# Fitting a minibinder to a DUF5615 protein

Our target was a bacterial DUF5615 domain-containing protein: MKFWIDAQLPPLLAEWLFAQFNVEAFSLRALGLHDAADAVIFQAAQQQGVVLISKDSDFVELLSRYGPPPQLIWVTCGNVTNRQLQTVFDKTFAESLELLSAGQAMVEIG

Our starting minibinder had 72 residues: DLEYMRTLKQFFKMADRARKMGLKYMGHEDDPENGDFTRYTFVNKSDGRELYLRLRKPESPKKPFFIVRLKQ

Folding the sequences together gives this model.
Amino acid sequence: MKFWIDAQLPPLLAEWLFAQFNVEAFSLRALGLHDAADAVIFQAAQQQGVVLISKDSDFVELLSRYGPPPQLIWVTCGNVTNRQLQTVFDKTFAESLELLSAGQAMVEIG
Amino acid sequence: DLEYMRTLKQFFKMADRARKMGLKYMGHEDDPENGDFTRYTFVNKSDGRELYLRLRKPESPKKPFFIVRLKQ
Repeated sequence: MKFWIDAQLPPLLAEWLFAQFNVEAFSLRALGLHDAADAVIFQAAQQQGVVLISKDSDFVELLSRYGPPPQLIWVTCGNVTNRQLQTVFDKTFAESLELLSAGQAMVEIG
Repeated sequence: DLEYMRTLKQFFKMADRARKMGLKYMGHEDDPENGDFTRYTFVNKSDGRELYLRLRKPESPKKPFFIVRLKQ
């Protein structure tokens, strides 16, 4: 299961998820997609069958319209510190992985 | 509607998974953040874990859809 992290989330989140959960994660900046339109990112994520991690409700609407793939972790905790964000992930990411592995299209954390 | 029934089947599977995770069903209400959805609440009272299932209402003109929210 591979994760793509939207540019509005801290790029350090990718390394932190690898360190804490041993998952393969990449920032959109590292993939060269950080300036792409949401539809372009969605299509690329669909082709690769990845899980998007984003605060952007536009990905929620795209997923509602077209269905999986990709899958989505929708982050709704608002403006938080990197530490607070890590706490949200530390509490919810393991369950999110179980739900996504079982075929859930979208999980909201926050 | 066949698409609605498919979505409802997946919704019930997730509700069943929530119960297997030890979460107790606490009820449902109109979703305060989006009136197009009904929010179903599951809680583990021992550790405070919460799971919300947000199911788009059958009368909505939009496609059937549901969202799982995890809260600690």

The site centred on a target strand, Met106 to Gly110. Nearby lay a helix bearing Val88, Glu95 and Leu99, a loop carrying Gln104, and another helix around Ser64. The binder met this surface mainly through its fourth strand and first helix.

All structures and binding effects here were model predictions, and experiments might show otherwise. Each variant was compared with the baseline, the best design up to that point, and every mutation was in the binder.

## 1. Val68Ala/Leu70Tyr

We begin on the fourth strand. Val68 touched target Gln104, while Leu70 nestled among target Thr92, Glu95, Ser96, Leu99 and Val107. With Val68Ala/Leu70Tyr present, the binder's hold was predicted to loosen. No reliable pose emerged. Alanine may have been too small, or tyrosine too bulky.

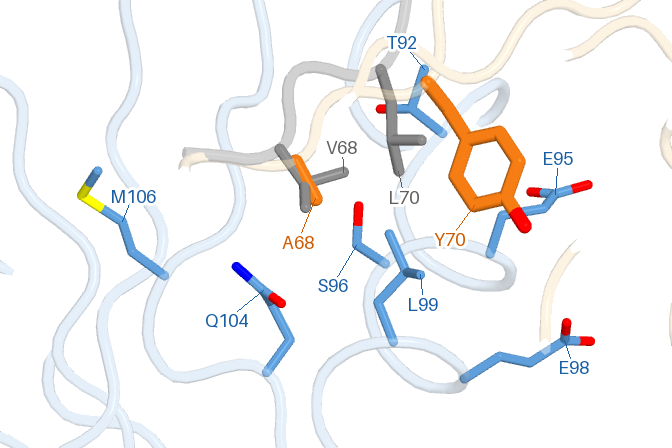
Val68Ala/Leu70Tyr near target Thr92, Leu99 and Gln104, with old side chains gray, new ones orange and target residues blue. These views use one predicted model apiece and draw its polar contacts as dashes; the discussion ignores those that don't recur across predictions.

## 2. Arg17Pro/Leu70Arg

This variant changed Leu70 alongside helical Arg17, which formed a salt bridge with target Glu98 and touched target Leu99. With Arg17Pro/Leu70Arg, the binder was expected to bind less avidly. Its placement was uncertain, but proline disrupts helices and burying arginine's charge is costly, so either could have contributed.

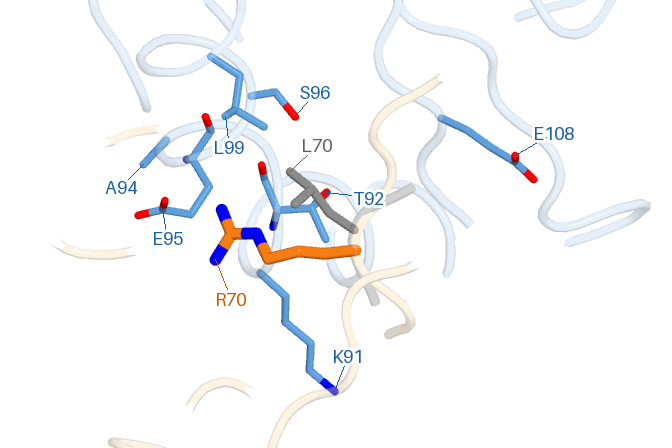
Leu70Arg overlaid on the earlier pose, near target Thr92, Glu95 and Leu99.

## 3. Arg17Tyr/Val68Leu

Here Arg17 was replaced along with Val68, whose backbone hydrogen-bonded to that of target Glu108. Arg17Tyr/Val68Leu gave a predicted affinity loss. The new contacts were unresolved, leaving a lost salt bridge or crowding by leucine as guesses.

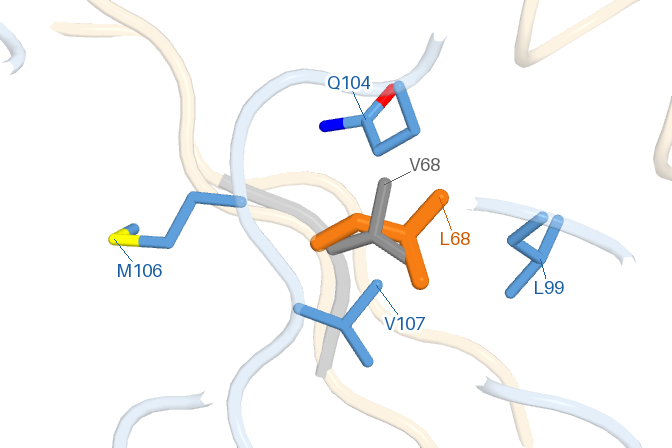
Val68Leu near target Leu99, Gln104, Met106 and Val107.

## 4. Phe65Trp/Leu70Asn

Phe65, on the same strand as Leu70, rested against target Ser64 and Met106. The Phe65Trp/Leu70Asn variant looked like a worse binder than the baseline in the model. It could not be placed reliably. Polar asparagine plausibly made a poor partner for target Leu99 and Val107, though tryptophan could also have hurt.

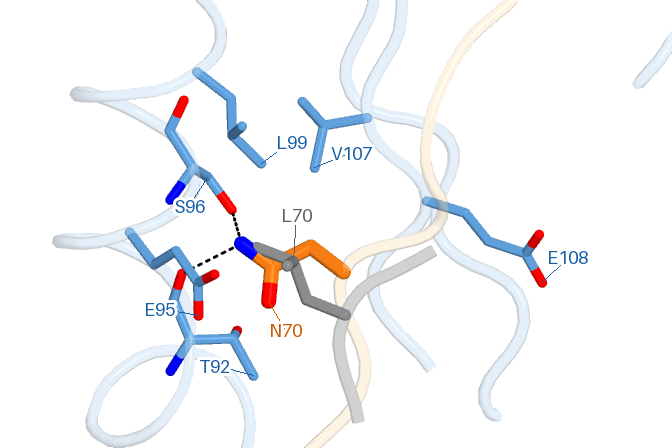
Leu70Asn among target Thr92, Leu99 and Val107.

## 5. Lys63Leu/Leu70Asn

The same asparagine came with a mutation at Lys63, a loop residue hydrogen-bonded to the backbone of target Arg65. With Lys63Leu/Leu70Asn in place, the binder was predicted to underperform the baseline. Again the pose was doubtful. Each Leu70 replacement had now fared poorly, suggesting that leucine mattered, although none came alone.

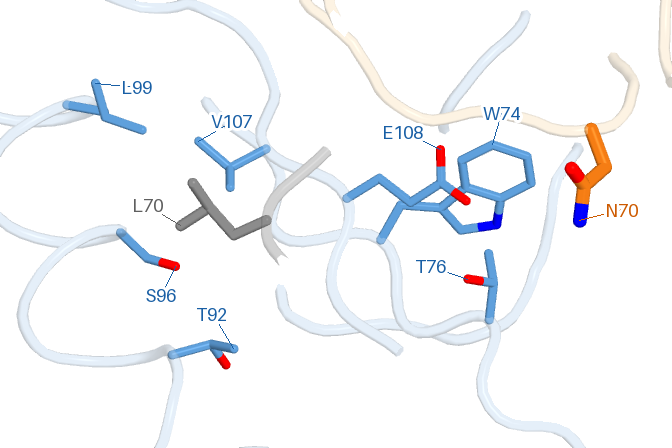
Leu70Asn overlaid on the earlier pose, near target Ser96, Leu99 and Val107.

## 6. Ile67Val/Arg69Asn

On the strand's other face, Ile67 leaned on target Met106, and Arg69 formed a salt bridge with target Glu108. Given Ile67Val/Arg69Asn, the modelled grip loosened. There was no dependable structure to inspect, but less hydrophobic surface and a missing positive charge were both plausible costs.

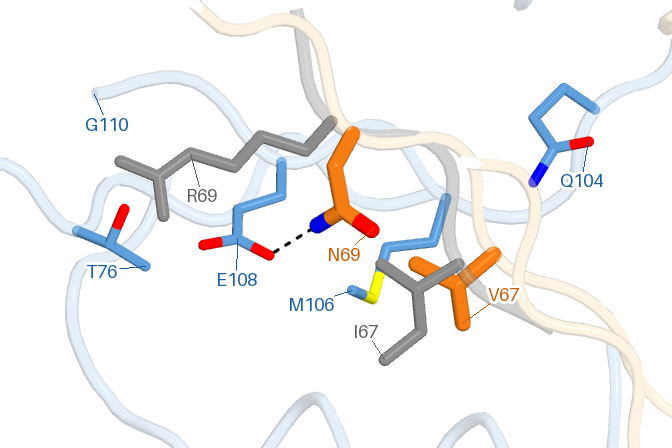
Ile67Val/Arg69Asn near target Met106, Glu108 and Gly110.

## 7. Arg54Tyr/Phe65Leu

Arg54, on the third strand, also paired with target Glu108, while Phe65 lay against target Met106. With Arg54Tyr/Phe65Leu, less avid binding was expected. The arrangement stayed unclear, so we cannot separate losing a charge at 54 from losing a ring at 65.

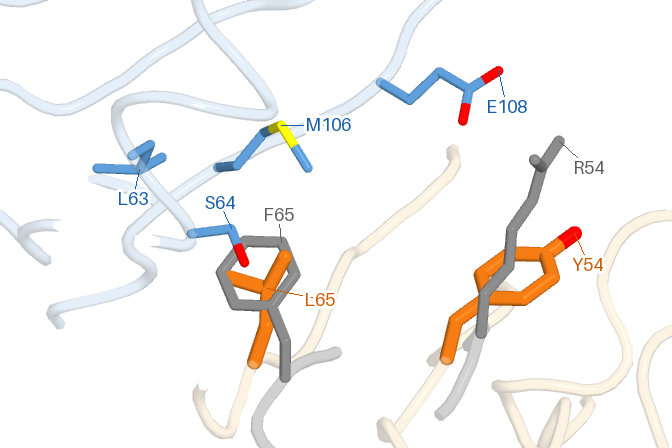
Arg54Tyr/Phe65Leu near target Leu63, Ser64, Met106 and Glu108.

## 8. Phe65Trp

Now Phe65, beside target Ser64 and Met106, changed alone. Phe65Trp led to a predicted loss of affinity, and the starting design remained the baseline. No trustworthy pose showed why, but the larger indole may have fitted poorly.

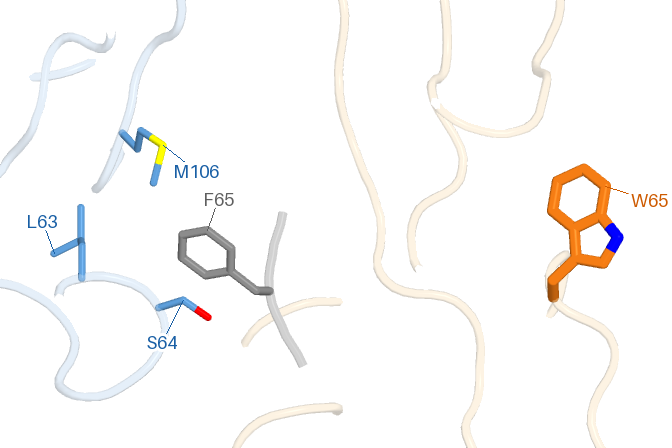
Phe65Trp overlaid on the earlier pose, beside target Leu63, Ser64 and Met106.

## 9. Phe66Leu/Gln72Val

Phe66, on the fourth strand, contacted target Gln104, and terminal Gln72 contacted target Lys91. In the predictions, Phe66Leu/Gln72Val looked like a far better binder and became the baseline.

Leu66 made a backbone hydrogen bond to target Gln104. Val72 settled against target Val88, Lys91 and Gly110, bonding backbone to backbone with the glycine. In the binder's helix, Gln10, Lys13 and Arg17 gained polar contacts with target Gln104, Ala102 and Glu95, respectively. Valine favors extended backbones and may have lengthened the strand pairing, though neither mutation can take sole credit.

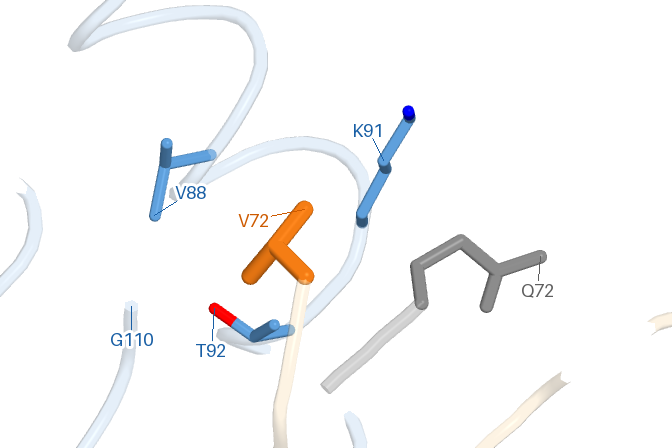
Gln72Val near target Val88, Lys91, Thr92 and Gly110.

## 10. Met21Asn/Leu66His

Helical Met21 lay against target Glu95, and Leu66 bonded to target Gln104. With Met21Asn/Leu66His in place, computed binding fell short of the baseline. His66 kept the bond, but Asn21 found no lasting partner. The binder shifted, bringing its Leu8 onto target Ala39, Phe42 and Gln43. Its helix lost the newly gained polar contacts, which probably outweighed that addition.

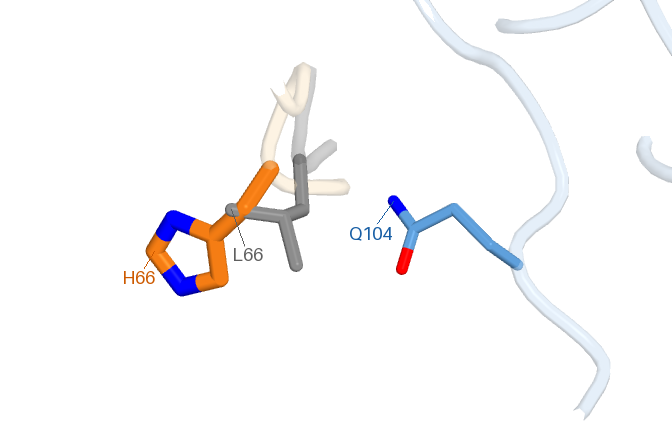
Leu66His beside target Gln104.

## 11. Lys62Tyr/Val72Ser

Loop residue Lys62 only grazed target Glu61, whereas Val72 sat against target Val88, Lys91 and Gly110. With Lys62Tyr/Val72Ser present, the predicted hold loosened sharply. Tyr62 made no consistent contact, Ser72 merely brushed the target, and binder residues 69, 70 and 72 lost their hydrogen bonds to target Gly110. The strand's end had probably frayed.

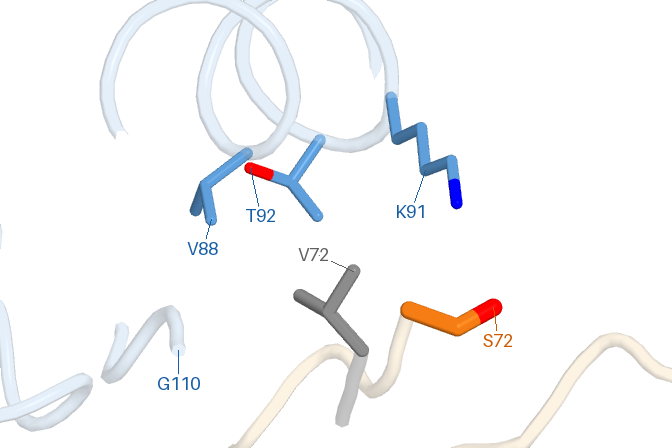
Val72Ser near target Val88, Lys91, Thr92 and Gly110.

## 12. Met21His/Phe65Tyr

Met21 touched target Glu95, and Phe65 now met target Leu63, Ser64 and Met106. With Met21His/Phe65Tyr, the binder was expected to bind less avidly. His21 only skimmed target Glu98, Tyr65 lost target Leu63, and hydrogen bonds from binder Lys13 and Leu66 disappeared. The more polar replacements may have seated less snugly.

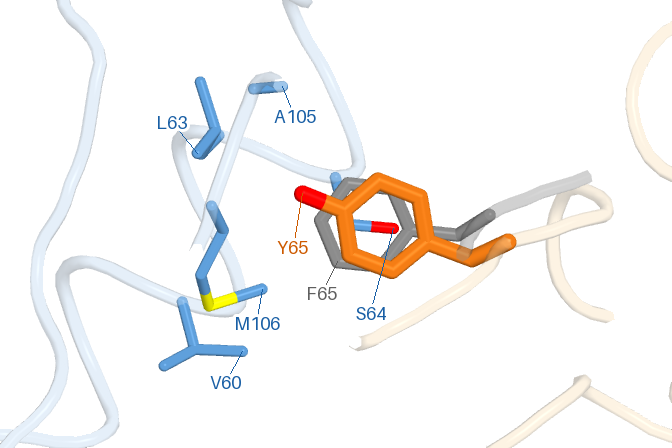
Phe65Tyr near target Leu63, Ser64 and Met106.

## 13. Arg56Lys/Lys62Arg

Arg56, on the third strand, hydrogen-bonded to target Ser64, while Lys62 lay just within reach of target Glu61. Arg56Lys/Lys62Arg brought a large predicted affinity loss. No convincing pose remained. Since both charges were preserved, side-chain reach or hydrogen-bond geometry presumably mattered.

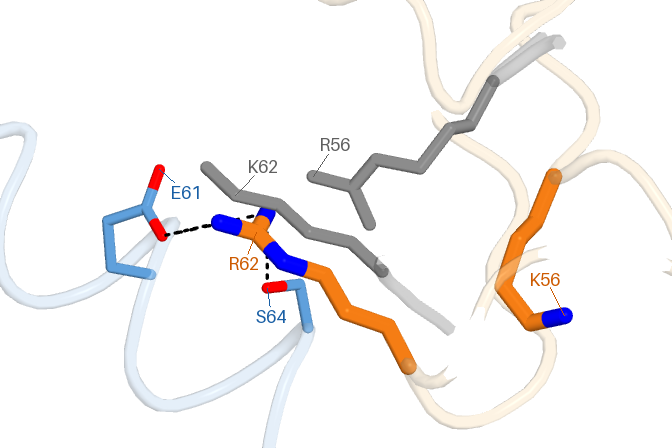
Arg56Lys/Lys62Arg near target Glu61 and Ser64.

## 14. Arg54Lys

Arg54, remember, formed a salt bridge with target Glu108. The modelled Arg54Lys variant looked like a far better binder than the baseline and was carried forward. Lys54 kept the bridge, while binder Lys13 lost its hydrogen bond to target Ala102. These contacts did not explain the gain.

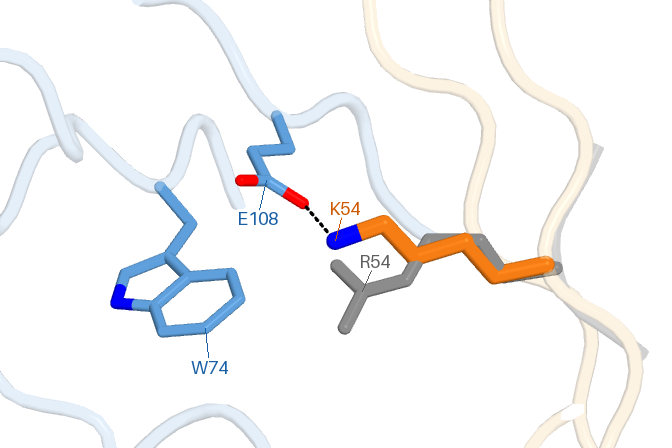
Arg54Lys near target Trp74 and Glu108.

## 15. Arg56Lys/Phe65Trp

In this baseline, Arg56 lightly touched target Ser64, and Phe65 still met target Leu63, Ser64 and Met106. With Arg56Lys/Phe65Trp in place, the binder was predicted to underperform by a wide margin. Its position was unresolved. Tryptophan had already hurt alone, and Arg56Lys had now accompanied two steep drops, making it a suspect too.

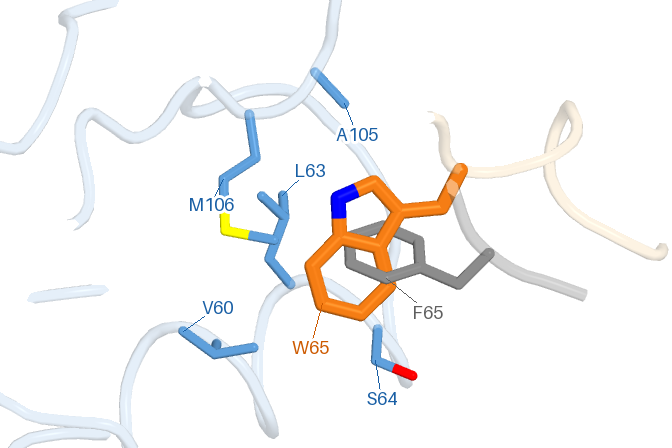
Phe65Trp near target Val60, Leu63, Ser64 and Met106.

## 16. Met14Gln/Val68Phe

Helical Met14 brushed target Leu99 and Gln104, and Val68 rested on that same glutamine. Given Met14Gln/Val68Phe, the computed hold weakened greatly. Gln14 kept the faint contacts. Phe68 reached target Leu99, while binder Leu70 traded that partner for target Ile109. The ring may have displaced Leu70, although the glutamine's contribution was unknown.

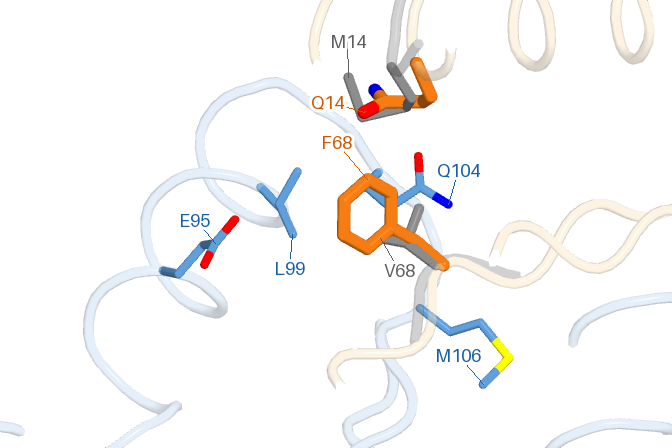
Met14Gln/Val68Phe near target Leu99 and Gln104.

## 17. Arg17Phe/Arg69Lys

Arg17 formed salt bridges with target Glu95 and Glu98 and touched target Leu99. Arg69 paired with target Glu108 and hydrogen-bonded to the backbone of target Gly110. With Arg17Phe/Arg69Lys, the binder was expected to bind more avidly, and both mutations were kept.

Phe17 lay against target Glu98 and Leu99. Lys69 retained the salt bridge and touched target Gly110 without the hydrogen bond. Binder Lys13 regained target Ala102, and binder Met14 settled onto target Gln104. Closer packing may have repaid the lost polar contacts.

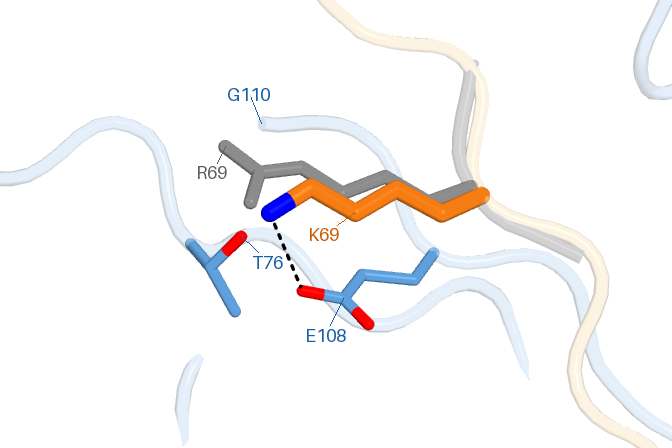
Arg69Lys near target Thr76, Glu108 and Gly110.

## 18. Leu66Pro

Leu66 both rested against target Gln104 and made a backbone hydrogen bond to it. Leu66Pro produced a large predicted affinity loss. That bond survived, but the binder shifted, its Leu8 again meeting target Ala39, Phe42 and Gln43. Binder Gln10 and Lys13 let go of target Gln104 and Ala102. Proline probably distorted the strand and moved the helix with it.

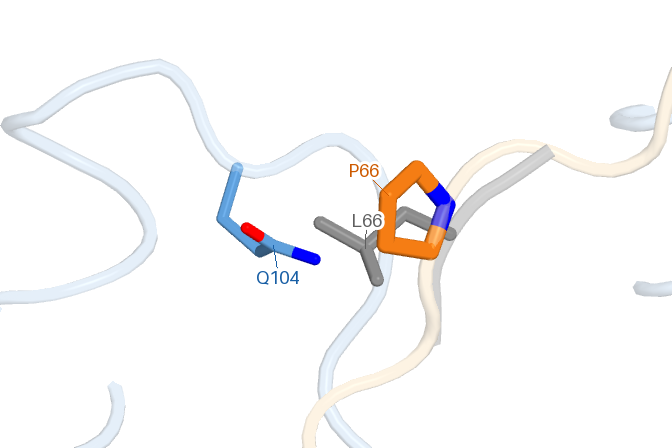
Leu66Pro beside target Gln104.

## What this target wants from a binder

The best design carried Arg17Phe/Arg54Lys/Phe66Leu/Arg69Lys/Gln72Val and was predicted to bind far better than the start: DLEYMRTLKQFFKMADFARKMGLKYMGHEDDPENGDFTRYTFVNKSDGRELYLKLRKPESPKKPFLIVKLKV

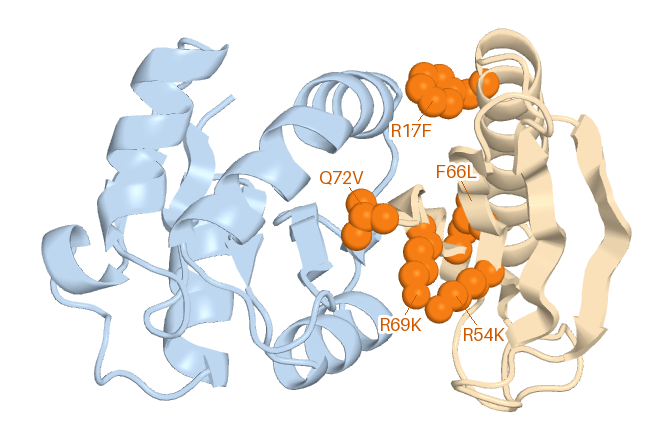
The final complex, with the target pale blue, the binder pale orange and side chains that differ from the start as orange spheres.

So what should we take away? The predictions favored a binder strand paired with the target backbone at Glu108 and Gly110 and lined with modestly sized hydrophobic side chains: Leu66, Ile67, Val68, Leu70 and Val72. At binder position 65, they favored phenylalanine against target Leu63, Ser64 and Met106.

Around that strand, they favored lysines at 54 and 69 facing target Glu108, and arginine at 56 reaching target Ser64. On the binder's helix, nonpolar Met14, Phe17 and Met21 covered the target surface around Glu95 and Leu99, while Gln10 and Lys13 supplied hydrogen bonds.

The predictions disfavored tryptophan at 65 and proline at 66. They also went against variants that resized Val68, replaced Leu70, or put more polar residues at 21 or 72. Only Arg54Lys, Phe65Trp and Leu66Pro were tested alone, so the other preferences deserve more caution.